Designing a minibinder against an ASCH domain-containing protein

The binder covered a surface of an ASCH domain-containing protein made up of strands bearing basic residues, an acidic loop with a tryptophan, and a tyrosine-rich helix. Every structure and binding outcome here was computed, and none was measured.

Target sequence: MKSIKFRENLSKLILQGEKDTTWRLFDDKDLTEGDVLNFLVWETGEEFATAKIIDVKETTFQNLTEEDWAGHEKFVSDEEMYKRYTEYYKREVTPDTKVKIIKFELV

Starting binder: NLISFEELVRLFEAFLREIERIIRELREQGDYELAEILARRKDKVQRVYEEFLRRGEDQESMERVVDAMENALDDGNEDVD

Computed backbone of the complex, before any changes:
């Protein structure tokens, strides 16, 4: 079973039903519709949920739609968003960077 | 892929050496936040291993320890958001 990690604050949003979408750049786990995932807390490695991927879409940051943002936490600004992703992935992230939009459902 | 008890002990000891080495290097580089994160992940794996030792030696329990060790060192495609 594939595992993905979420920061502790995001894991709480998932458990509260406020977050049902995750965005992934450079997907090294080949997250695919129908996959059942273990969700882990990034800071501790603790398992907190099991989820099924119910939809997968690829787009770019500049083409994100209102639907793509639904169920996803927001950033203060687009500039801050690109900076955060660039720092995390240690690769340049721009409006043209591809984004995998993954919707999931807790099981 | 059956794992013997002895092989699991060796894997766990190697895991401890490796993650403690990484934590030390991160602290030397001033990356205290990531070092603390790895320390917490190490503590989780330690708990899984100790639970395995206490509850018995079956293949499912051994595989859970192996999975825990791999997850701790995996960079993960974490959701930054």

The 81-residue binder met the target through its second and third helices and its C-terminal tail. Each mutant was made from, and compared with, the best design so far, called the template.

1. The first mutant combined I to N at position 37, D to V at 79 and D to L at 81. I37 had rested against target W42 and E43, and both tail aspartates had paired with target K19. The mutations seemed to diminish predicted affinity greatly. No reliable complex emerged, so contacts could not explain why.

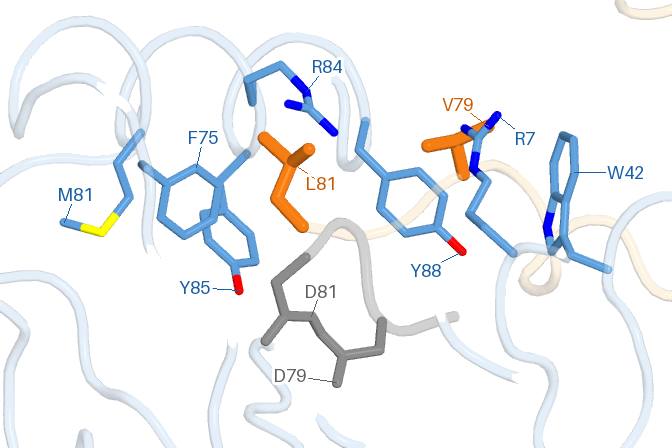
D to V at 79 and D to L at 81, overlaid on the template's pose near target Y85 and Y88, with old side chains gray, new ones orange and target residues blue. Only one of the repeated predictions is pictured each time, with dashes for its possible hydrogen bonds; the discussion ignores those that don't recur across predictions.

2. K to Y at position 44 replaced a second-helix lysine that had touched target E46 and hydrogen-bonded to the G45 backbone. With it introduced, binding was predicted to improve, and this mutant became the template. The tyrosine lay against the same two residues, suggesting that a broad ring suited this loop.

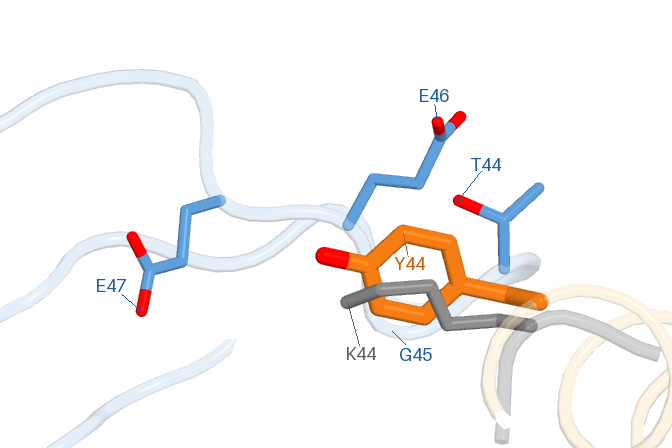
K to Y at 44, beside target G45 and E46.

3. Next came N to D at position 77, D to G at 79 and D to P at 81. In the template, N77 had contacted target D28 and Y89, D79 target R24 and Y89, and D81 target K19, T22 and W23. Calculations indicated that the mutations favored complex formation, and all were kept. The pose shifted: D77 formed a salt bridge with target R24, G79 a backbone hydrogen bond with target R7, and P81 met target L10 and Y88. Removing an acid near target E73 may have contributed.

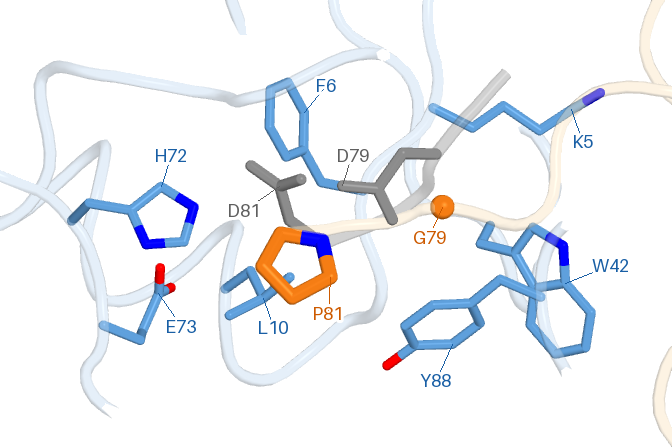
D to P at 81 and D to G at 79, with target F6, L10 and Y88.

4. This mutant carried I to A at position 37, A to R at 68 and E to Y at 78. I37 had touched target W42 and E43, E78 target R7 and Y88, and A68 nothing consistently. The modelled complex was far less stable. R68 paired with target E47 and Y78 reached target Y89, while salt bridges to target K5, R7 and E8 disappeared. This mutant alone could not identify the cause.

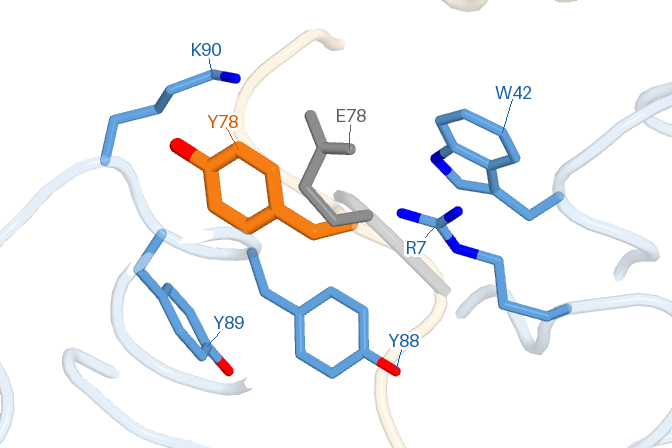
E to Y at 78, near target R7, Y88 and Y89.

5. The tail received D to N at position 77, E to Q at 78 and P to I at 81. The old residues' partners had included target R24, R7 and L10, respectively. Predicted binding strength seemed level with the template's, which was retained. Only Q78 still grazed the target, at Y88, and the contacts did not explain why these losses cost so little.

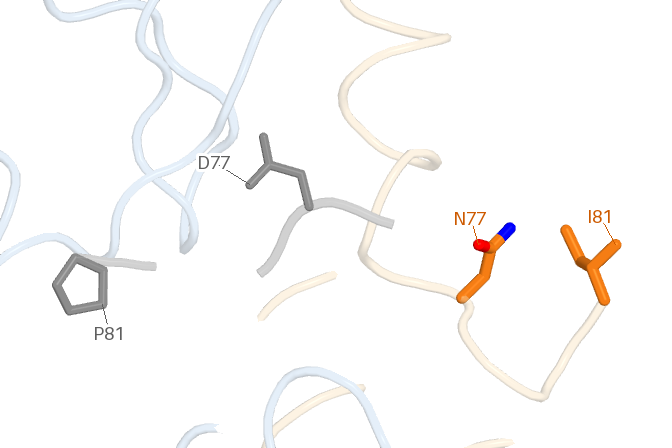
P to I at 81 and D to N at 77, with the template overlaid on the new pose and no target residue near enough to draw.

6. R to H at position 41 accompanied E to D at 78 and V to Y at 80. R41 had contacted target W42 and T44, E78 target R7 and Y88, and V80 target R24, Y88 and Y89. The mutations seemed to leave predicted affinity intact and were not kept. H41 and Y80 preserved those contacts, and D78 paired with target K90, perhaps offsetting its lost salt bridge.

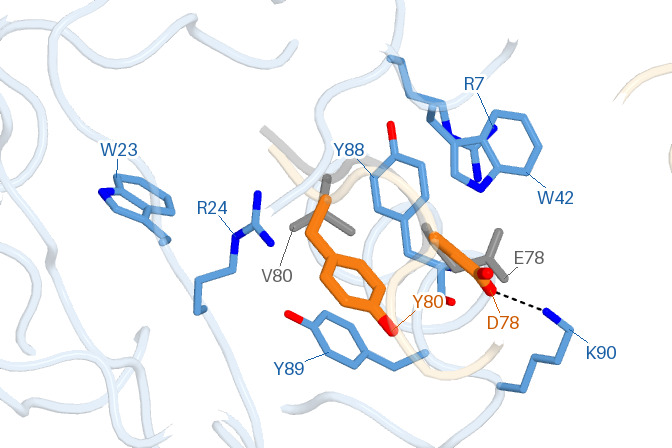
V to Y at 80 and E to D at 78, with target R24, Y88 and K90.

7. I to V at position 37 and R to Q at 41 altered residues touching the target's W42 loop, while D to M at 77 replaced the partner of target R24. With these introduced, binding was predicted to weaken sharply. V37 and Q41 held their loop contacts, but M77 lay against target I4 and K29. An uncharged side chain may have fitted this basic patch poorly, although the polar asparagine had been tolerated.

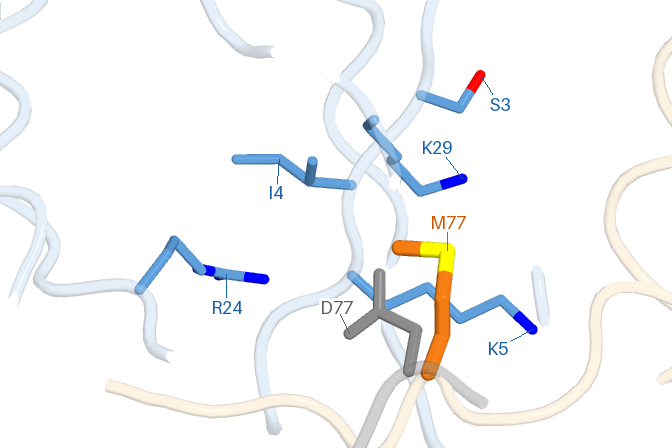
D to M at 77, near target I4, R24 and K29.

8. R to E at position 41 joined E to Y at 78 and G to L at 79. R41 had touched target W42 and T44, and both tail residues had bonded to target R7. Calculations indicated that the set strongly disfavored complex formation. The binder could not be placed reliably, leaving the cause unresolved.

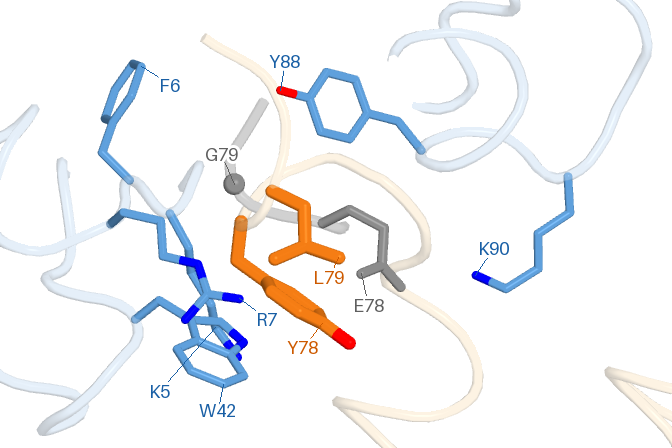
E to Y at 78 and G to L at 79, with target R7, W42 and Y88.

9. A to R at position 68 was tried alone, at a third-helix site without lasting target contact. The modelled complex was far less stable. R68 only brushed target E47, and binder D74 lost its salt bridges to target K5 and K29. The bulky cation may have disturbed the helix's seating, which could also account for mutant 4.

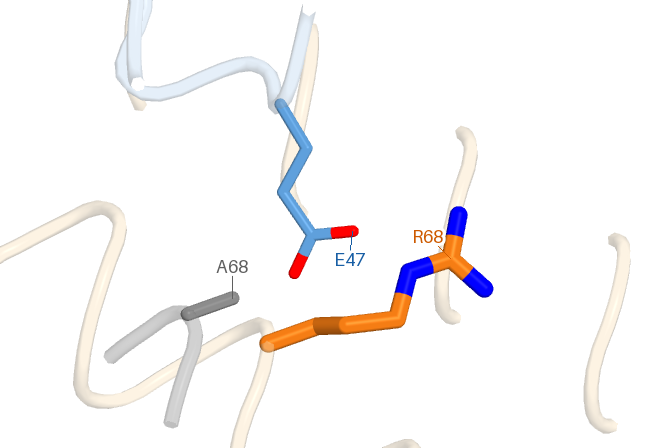
A to R at 68, beside target E47.

10. Y to K at position 44 came with E to Y at 78 and G to W at 79. Y44 had covered target G45 and E46, and the tail pair had engaged target R7. Predicted binding strength seemed far below the template's. K44 bonded only to the target G45 backbone, while W79 lay among target R7, W42, R84 and Y88. Those added contacts might not have repaid the loss of the ring at 44 or of glycine's flexibility.

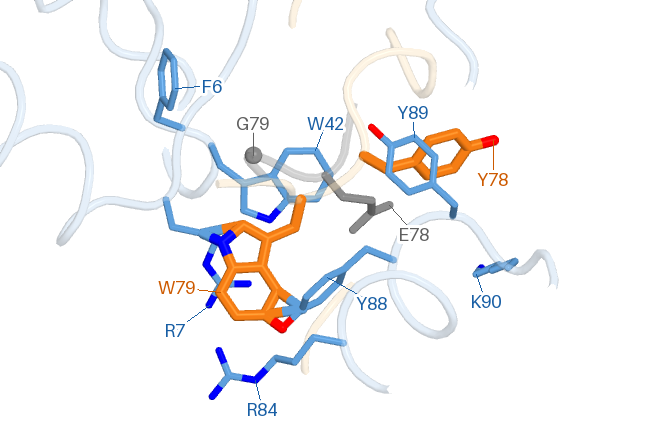
E to Y at 78 and G to W at 79, with target R7, W42 and Y88.

11. N to D at position 71 changed a third-helix residue that had touched target L40 and bonded through its backbone to target K5. It seemed to leave predicted affinity intact, and the template stayed. D71 made the same contacts, probably because neither required the side-chain amide.

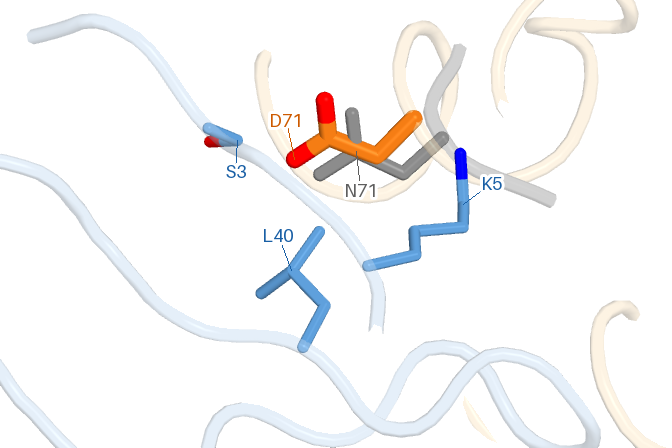
N to D at 71, near target K5 and L40.

12. This mutant combined I to A at position 37, N to D at 71 and E to Y at 78. I37 had touched target W42 and E43, N71 target K5 and L40, and E78 target R7 and Y88. With these introduced, binding was predicted to improve, giving a new template. Y78 lay against target Y88 and Y89, binder E33 and L34 reached target W42, and E33 paired with target R7. Alanine may have let the helix settle closer, but no single mutation could be credited.

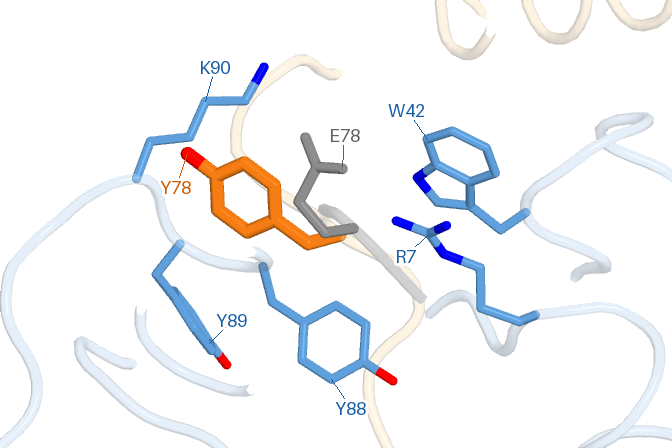
E to Y at 78, beside target R7, Y88 and Y89.

13. E to M at position 33 accompanied R to E at 41 and D to E at 71. E33 had contacted target R7 and W42, R41 target K5, W42 and T44, and D71 target K5 and L40. Calculations indicated that the mutations strongly disfavored complex formation. No dependable pose emerged. Mutant 8 also carried binder E41, suggesting, without isolating it, repulsion from the target's acidic loop.

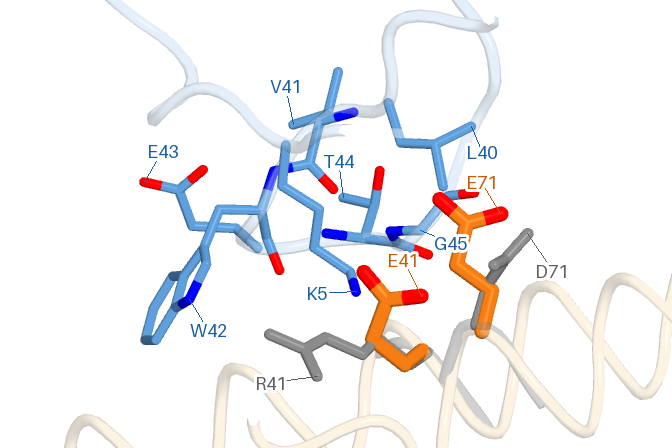
R to E at 41 and D to E at 71, overlaid on the template's pose near target K5, L40 and W42.

14. Next were E to Q at position 63, Y to R at 78 and P to Q at 81. E63 had lacked a regular partner, Y78 had touched target Y88 and Y89, and P81 target L10 and Y88. The modelled complex was less stable. R78 lost the backbone bond to target R7, and Q81 left target L10 for H72, E73 and F75. Arginine may have suited the surroundings of target R7 and K90 poorly.

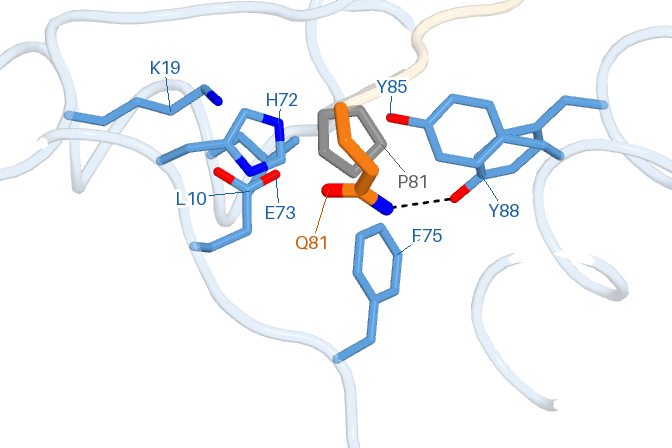
P to Q at 81, among target L10, H72, F75 and Y88.

15. F to L at position 5 and V to A at 66 changed residues without steady target contact, while V to A at 80 shortened one touching target R24, Y85, Y88 and Y89. Predicted binding strength seemed level with the template's, and nothing was kept. A80 still met target Y88 and Y89 and bonded through its backbone to target R24, which apparently sufficed.

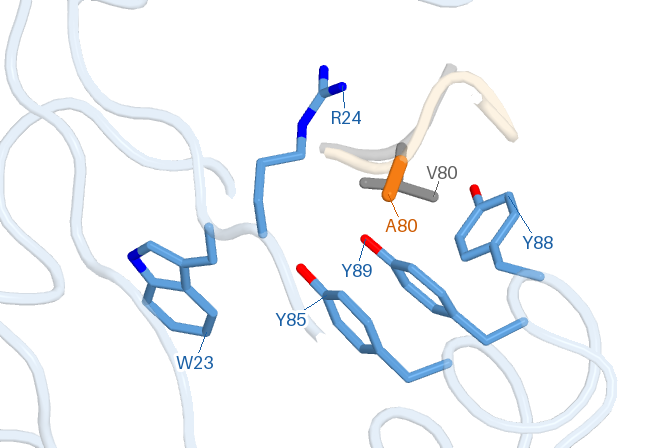
V to A at 80, near target R24, Y88 and Y89.

16. Y to F at position 49 and A to R at 68, both at sites without persistent contacts, joined V to A at 80, which had touched target R24 and the tyrosines. The set seemed to diminish predicted affinity greatly. R68 skimmed target E47, and binder D71 left target L40. Given mutants 9 and 15, the arginine was the likeliest cause.

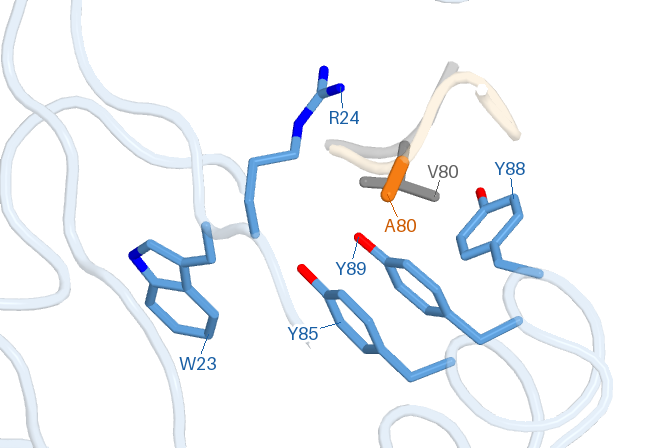
V to A at 80, with target R24, Y85 and Y88.

The best design was mutant 12, predicted to bind far better than the starting binder. It carried A37, Y44, D71, D77, Y78, G79 and P81.

Final binder: NLISFEELVRLFEAFLREIERIIRELREQGDYELAEALARRKDYVQRVYEEFLRRGEDQESMERVVDAMEDALDDGDYGVP

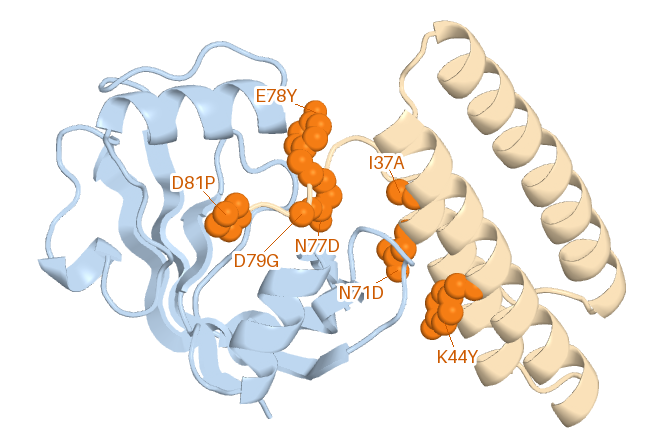
The final complex, with the target pale blue, the binder pale orange and side chains that differ from the start as orange spheres.

The predictions favored a binder whose second helix followed the target's loop from W42 to E46. Tyrosine at binder position 44 was the only gain isolated by a single mutation. In the best design it was accompanied by a small residue at 37, an acid at 33 facing target R7, and arginines at 40 and 47 facing target E8 and E46. In the tail, the favored combination was an acid at 77 for target R24 and K29, an aromatic ring at 78 for target Y88 and Y89, glycine at 79 and proline at 81, although mutant 5 showed that some tail contacts were dispensable. Binder position 71 accepted asparagine or aspartate, and 80 accepted alanine, valine or tyrosine. The predictions argued most clearly against arginine at 68 and, from combined mutations only, against glutamate at 41, methionine at 77 and bulky residues at 79.